Minibinder variants against molybdopterin-guanine dinucleotide biosynthesis protein B

The target is molybdopterin-guanine dinucleotide biosynthesis protein B from Alphaproteobacteria.

Target sequence: MNIIGISGWSGNGKTTLLVRLIPALIARGYRVSTIKHAHHKFDIDTPGKDSFRHREAGAMEVLISSSSRWALMHENRDGPETSLEELIAKMAPVDILLVEGFKSEDFPKIEVWRPESGTEPRVASDSSIIALATPDLSFKAHVPILDLNDENSIAEFIIQYFKLEATVHGTAG

Starting binder sequence: NDAGLPPDLRELRAVLEEFAARFAKYSPEVGARLREAANNGDPDQIFELFLESLQEILAIKAQ

Folding the sequences together gives this model.
């Protein structure tokens, strides 16, 4: 499993890139999964549902399954946050794992950056960043500059970085 | 809580409308659902619905 991050400050276009990039990688024949590090409390169950009731009653884990999908919800409670390595170990193998967040973890990342955001890119100070995806193709950095508006070129960069074998263009499946 | 509202939601909506049109060729219902989601203001909910829609389309194409 090849792990690559999508990094950048809020508002620079990470979600838009992920929406365009995931289908581009799948169209080339790769299995793709994602992990997101959420910095705030979140719930994926709904009040009044059985899974919500089991969690509210104190269950440490709730598993719900149907013919089409399943989900495992684990409550950390007063224990430590589950590490990235442990989370990855729970996932089925894929060709490419896209990671949003986990900024301090040492895996290769593509930084998404827009000049109009008013933020300074981190590429100069974070050696885990291997490319800068931006609409400003004239920007100078010590890493490759990728066109943020060309998801196919970004997909090709990822494939070449991991030395993955290309399959059939646009008809793989 | 208004914290975290994305400034790039306009761009995301445009991309989702493009995918909605492409997905509608395989399933008008999936395309319509995705277009409806493009008008919501929460990028995380939009992304989750996009992934669900993509998986539905991939399943149709595999038939």
């Amino acid at each position: 499993m090849n792990i690559i991050g999508i990094s950048g400050w809020s508002g620079n276009g990470k979600t838009t890139l992920l929406v365009r990039l995931i289908p581009a990688l799948i169209a080339r024949g790769y299995r793709v999964s994602t992990i997101k590090h959420a910095h705030h409390k979140f719930d994926i169950d709904t009040p009044g549902k059985d899974s919500f009731r089991h969690r509210e009653a104190g269950a440490m884990e709730v598993l719900i399954s149907s013919s089409s999908r399943w989900a495992l919800m684990h409550e950390n409670r007063d224990g430590p946050e589950t590490s990235l390595e442990e989370l990855i170990a729970k996932m089925a193998p894929v060709d490419i794992l896209l990671v949003e967040g986990f900024k301090s973890e040492d895996f290769p990342k593509i930084e998404v950056w827009r000049p109009e955001s008013g933020t300074e890119p981190r590429v100069a100070s974070d050696s885990s960043i291997i490319a800068l995806a931006t609409p400003d193709l004239s920007f100078k950095a010590h890493v490759p500059i990728l066109d943020l508006n060309d998801e196919n070129s970004i997909a090709e960069f990822i494939i070449q970085y991991f030395k993955l074998e290309a399959t059939v263009h646009g008809t793989a499946g | 809580n208004d914290a975290g509202l994305p400034p790039d939601l306009r761009e995301l909506r445009a991309v989702l409308e493009e995918f909605a049109a492409r997905f509608a060729k395989y399933s008008p219902e999936v395309g319509a659902r995705l277009r409806e989601a493009a008008n919501n203001g929460d990028p995380d909910q939009i992304f989750e619905l996009f992934l669900e829609s993509l998986q539905e389309i991939l399943a149709i194409k595999a038939q």

All structures and effects on binding described here are predicted by computation, and none has been measured.

The first variant carries E11→G in helix 1 of the binder and is expected to reduce affinity relative to the starting design. Binder E11 rests against target T16 and forms a salt bridge with target R114. With glycine, the binder has no reliable placement on the target. Glycine has no side chain to make either contact and also tends to loosen helices, so both effects may contribute. The starting design remains the reference, the best design so far, on which each new variant is built and against which it is judged.

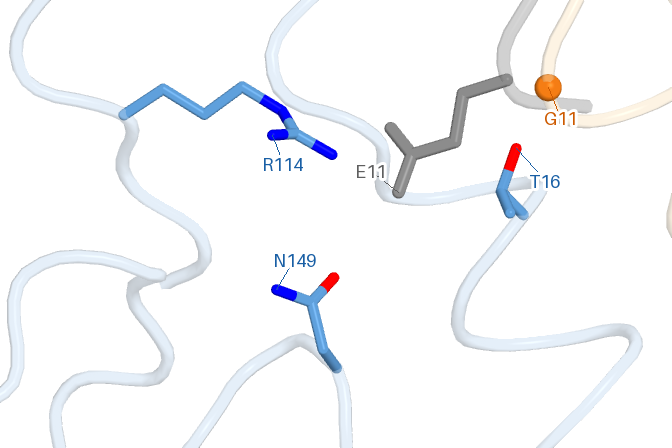
Binder swap E11→G, with the old side chain in gray, the new residue in orange and target T16, R114 and N149 in blue. In every panel, a dashed line is a polar contact in that particular model; the discussion ignores those that don't recur across predictions.

Swapping the neighboring binder residue, L12→Q, lowers the expected affinity. The leucine lies against target T15, whereas the glutamine variant is modelled too uncertainly for its contacts to be read. A polar amide is probably a poor substitute for a hydrocarbon at a spot that binding shields from water. L12 stays.

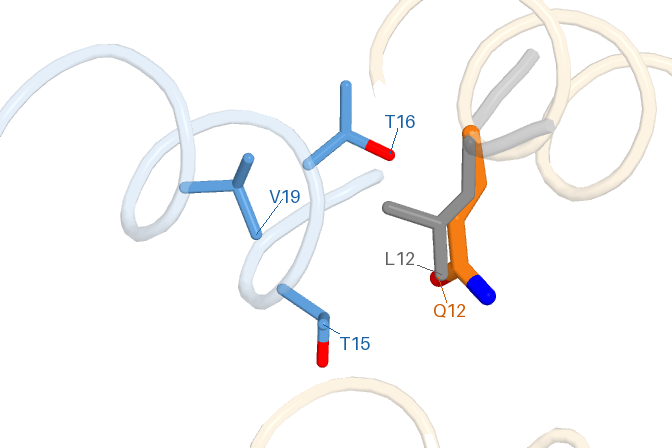
Binder swap L12→Q beside target T15, T16 and V19.

In helix 3 of the binder, D44→W is expected to reduce affinity. The aspartate pairs its negative charge with target K36. Tryptophan cannot form that salt bridge and needs far more room, and either could explain why no dependable bound arrangement emerges. The reference keeps D44.

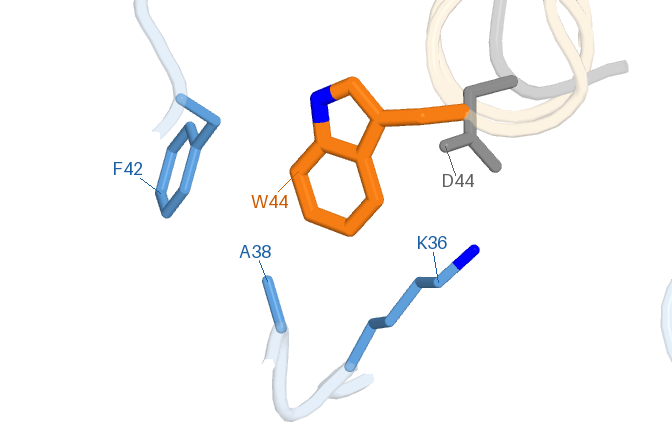
Binder swap D44→W with target K36, A38 and F42.

Further along helix 3, E52→I is expected to enhance affinity. The glutamate has no lasting contact with the target, and the isoleucine only grazes target R69. So light a touch does not readily explain the gain, although a less polar surface at the edge of the interface may be easier to strip of water. This variant becomes the reference.

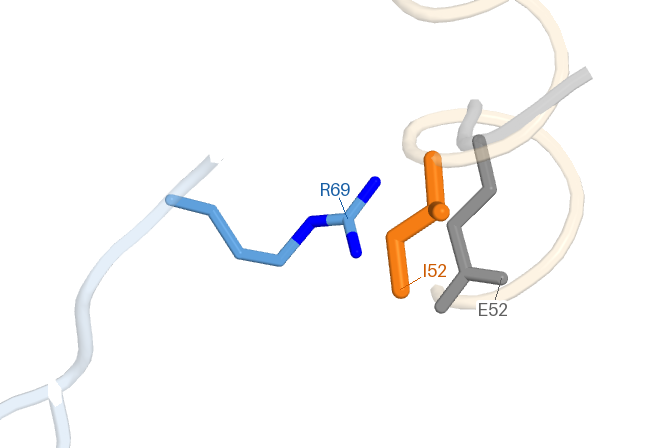
Binder swap E52→I near target R69.

With L51→M, also in helix 3, predicted affinity is about the same. In the reference, binder L51 just brushes target I22 and T34, while methionine settles more firmly against I22. Both side chains are hydrophobic and similar in volume, and the closer fit may be offset by the cost of ordering the more flexible methionine. The swap is not kept.

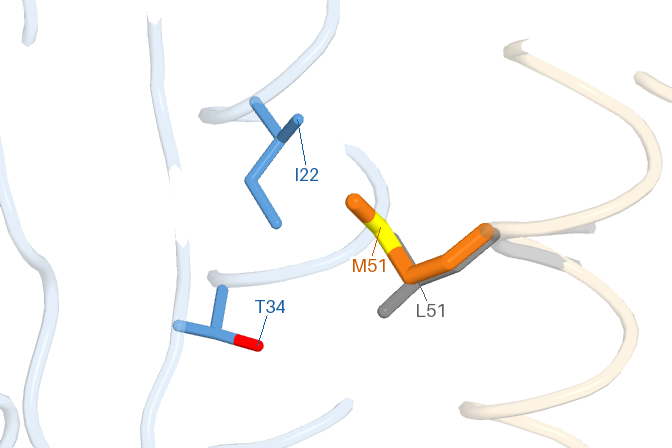
Binder swap L51→M with target I22 and T34.

The helix 1 swap L12→F brings an expected loss of affinity. Binder L12 sits against target T15 and T16 in the current reference, but with phenylalanine the binder's position becomes uncertain. Hydrophobic character alone seems insufficient here, and a broad, rigid ring may not fit so close to the target helix. Leucine is retained.

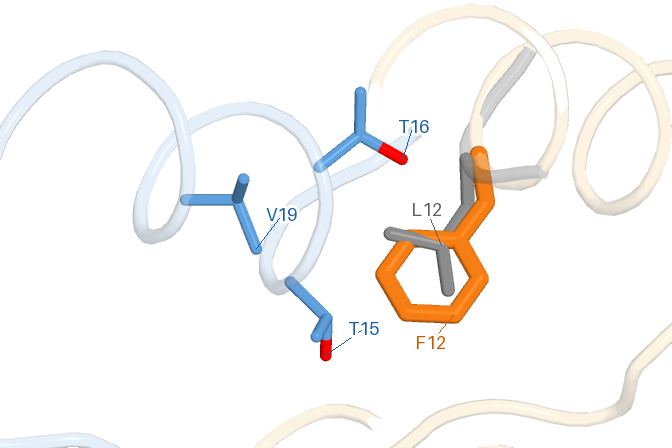
Binder swap L12→F alongside target T15, T16 and V19.

F47→L, in helix 3, leaves expected affinity essentially unchanged. The ring of binder F47 spans target T15, L18, V19 and I22, a largely hydrophobic patch on one helix. Leucine keeps only the contact with L18, and the salt bridge between binder D44 and target K36 also disappears. The contacts do not explain why these losses cost so little, though a smaller hydrophobic group may still cover the patch adequately. The reference keeps F47.

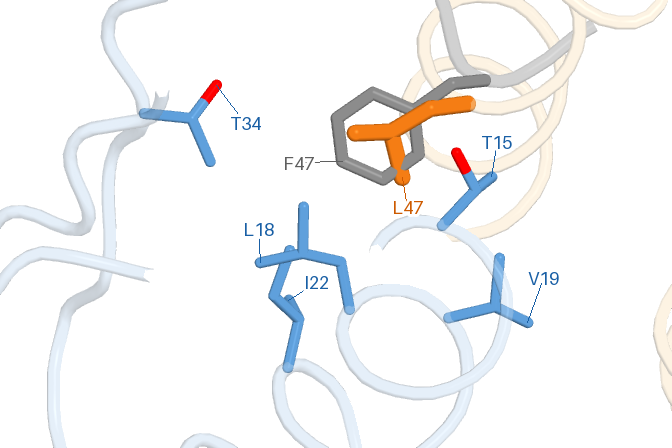
Binder swap F47→L among target T15, L18, V19, I22 and T34.

At the next position of helix 3, E48→F is expected to enhance affinity greatly. The glutamate makes no consistent contact, whereas the phenylalanine leans on I44 in a target loop. Binder D44 now also packs against target K36. The likely benefit is that a nonpolar side chain can cover the target isoleucine, where a charged one would rather stay in water. F48 joins I52 in the new reference.

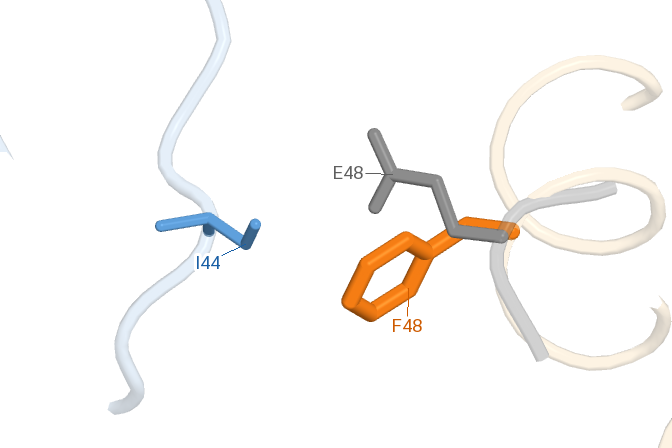
Binder swap E48→F next to target I44.

The variant with L16→V in helix 1 has higher predicted affinity. Both the leucine and the valine touch target V19, but with valine a backbone hydrogen bond appears between binder L12 and target T16. Valine is usually less favorable than leucine in a helix, so the gain more plausibly comes from fit, with the shorter side chain perhaps letting helix 1 sit closer to the target. V16 is carried forward.

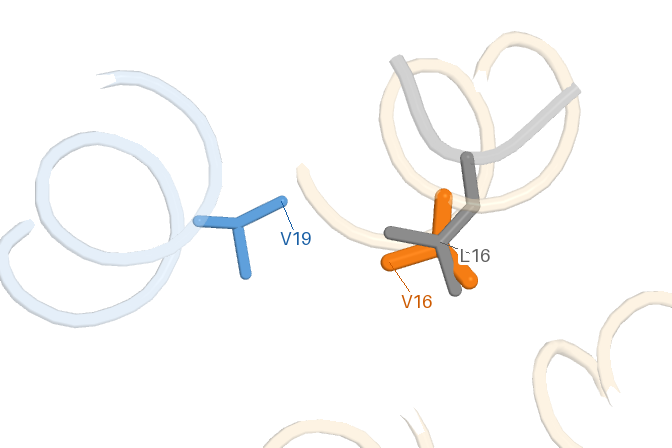
Binder swap L16→V facing target V19.

Two swaps together, V15→L in helix 1 and I52→L in helix 3, are expected to reduce affinity. Binder V15 contacts target T16 and R20, while the longer leucine contacts V19 and R20. At position 52, either residue only skims target R69. Binder V16 loses its contact with target V19, and the backbone hydrogen bond between binder L12 and target T16 goes too. Binder E11 gains a salt bridge with target R20, but binder D44 comes close to the like charge of target E100. The pattern suggests a shift in how the binder sits, which cannot be assigned to either swap alone. Both are dropped.

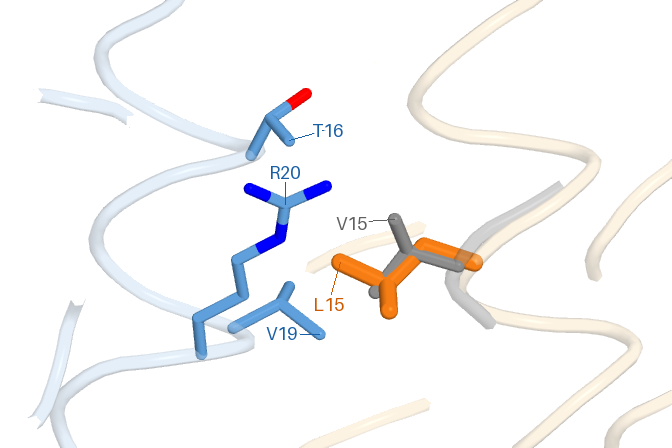
Binder swap V15→L with target T16, V19 and R20.

For L12→H in helix 1, the expected reduction in affinity is large. In the reference, binder L12 lies against target T15 and V19 and makes the backbone hydrogen bond to T16. Histidine retains only the T15 contact, and a new contact between binder V15 and target V19 evidently does not compensate. Being both polar and ring-shaped, histidine may combine the drawbacks of glutamine and phenylalanine at this position. The reference stands.

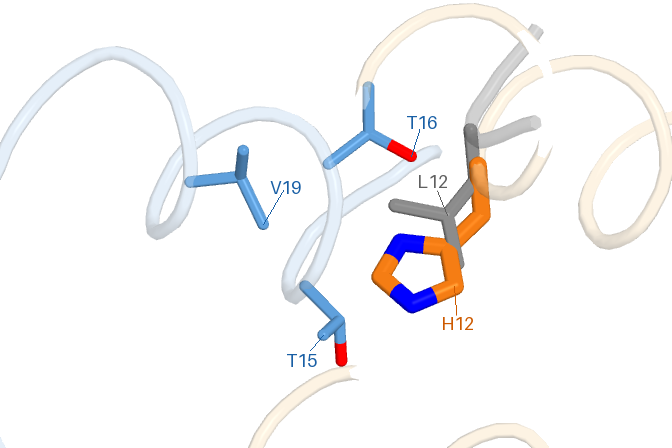
Binder swap L12→H near target T15, T16 and V19.

F48→M in helix 3 makes no appreciable difference to predicted affinity. Methionine rests on target I44. The phenylalanine shows no persistent contact in this comparison, despite reaching I44 when it first enters the design, so that contact is somewhat uncertain. The similar outcomes suggest that replacing glutamate with a sizeable nonpolar group matters more than having an aromatic ring. F48 remains.

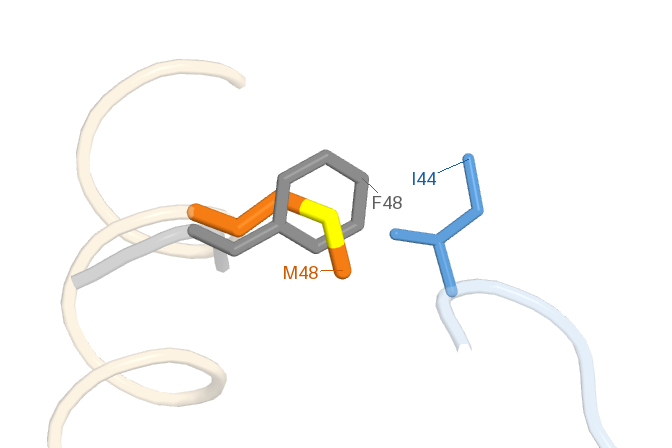
Binder swap F48→M beside target I44.

Combining F47→N and K61→M, both in helix 3, is expected to reduce affinity sharply. Binder F47 covers target T15, L18, V19 and I22, while binder K61 has only a glancing contact with target G173. The variant yields no trustworthy model of the complex. A small polar asparagine facing the hydrophobic patch is a plausible cause, and would fit with leucine being tolerated there, but the two effects cannot be separated. Neither swap is adopted.

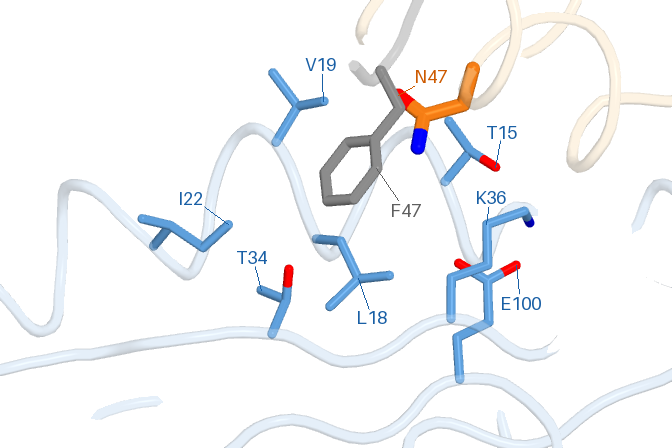
Binder swap F47→N with target T15, L18, V19, I22, T34, K36 and E100.

Expected affinity holds roughly level with E36→D in helix 2. Neither acid engages the target steadily, and the swap preserves the charge while shortening the side chain by one carbon. Binder L12 loses its contact with target V19, at no apparent cost. The reference keeps E36.

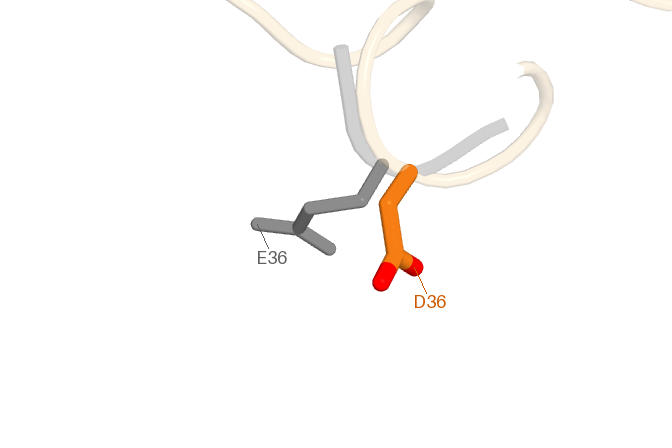
Binder swap E36→D, with no target residue close enough to be drawn.

A variant with both D8→L and L12→T in helix 1 is expected to have much lower affinity. Binder D8 sits against target G11, whereas leucine there only brushes G11 and T16. Threonine at binder position 12 hydrogen bonds to target T16 but gives up the leucine's packing against target T15 and V19, while binder V15 gains a contact with V19. The loss of nonpolar coverage would fit the other polar swaps at 12, although the change at 8 may also contribute. D8 and L12 stay in the reference.

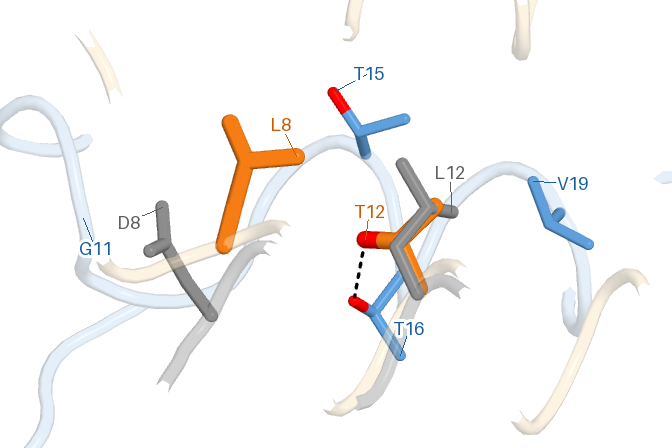
Binder swaps L12→T and D8→L with target G11, T15, T16 and V19.

In helix 1, F19→Y is predicted to be about neutral for affinity. Either ring lies across target V19 and P23. The added hydroxyl seems to be accommodated without contributing anything, which suggests that the shared ring provides the useful contact. Binder F19 stays.

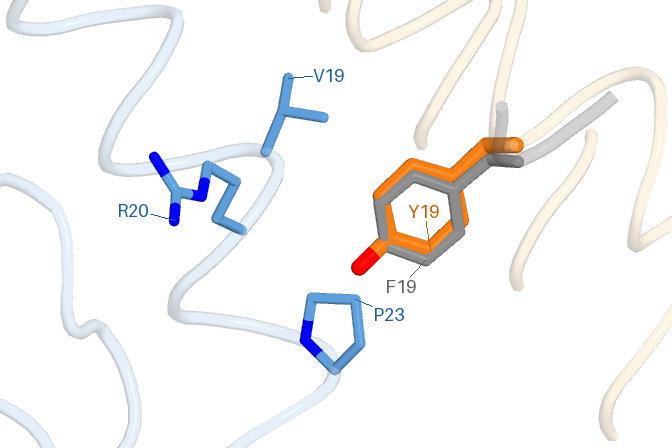
Binder swap F19→Y alongside target V19, R20 and P23.

The pair E17→R, in helix 1, and G41→K, in a binder loop, is expected to enhance affinity. Neither position holds a contact with the target before or after, and the backbone hydrogen bond between binder L12 and target T16 is lost, so the contacts do not explain the gain. The swaps make the binder less negative, which might alter long-range electrostatics or its own stability. Neither can be credited alone, and both enter the reference.

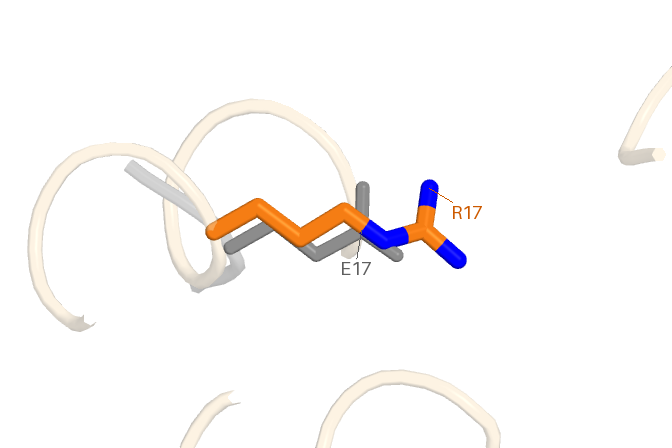
Binder swap E17→R, with no target residue near enough to be drawn.

This last reference is the best design overall. It carries L16→V, E17→R, G41→K, E48→F and E52→I, its interface is modelled with confidence, and its expected affinity is far higher than that of the starting design.

Final binder sequence: NDAGLPPDLRELRAVVREFAARFAKYSPEVGARLREAANNKDPDQIFFLFLISLQEILAIKAQ

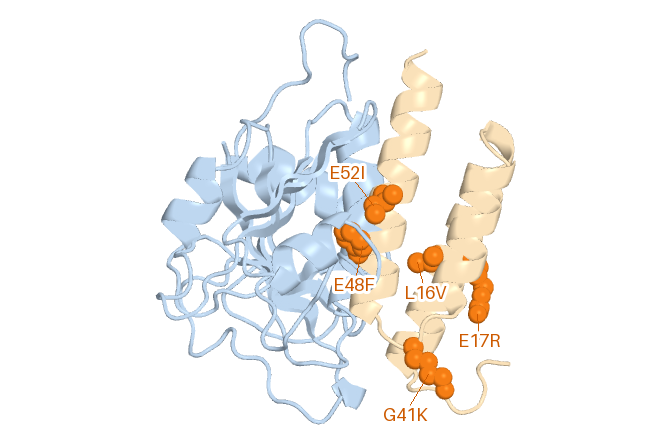
The whole final complex, with the target in pale blue, the binder in pale orange and the side chains that differ from the start as orange spheres.

The predictions favor a binder that covers the target's helical surface from T15 to I26 with nonpolar side chains. Binder L12, V15, V16 and F19 do this from helix 1, and F47, F50 and L58 from helix 3. Position 12 prefers leucine to every alternative tried, and position 16 prefers valine to leucine. Position 19 accepts phenylalanine or tyrosine, and position 47 phenylalanine or leucine. Beside this core, the predictions favor phenylalanine or methionine at 48, near target I44, and isoleucine at 52.

Around the edge, acidic binder residues meet basic target ones, with E11 pairing with R114, D44 with K36 and the untested E56 with R69. Binder R17 and K41 are favored as a pair without steady contact. The choices to avoid are polar or aromatic side chains at 12, glycine at 11, tryptophan at 44 and glutamate at 48 or 52. Asparagine at 47 and leucine at 15 also look unfavorable, though each is seen only alongside another swap.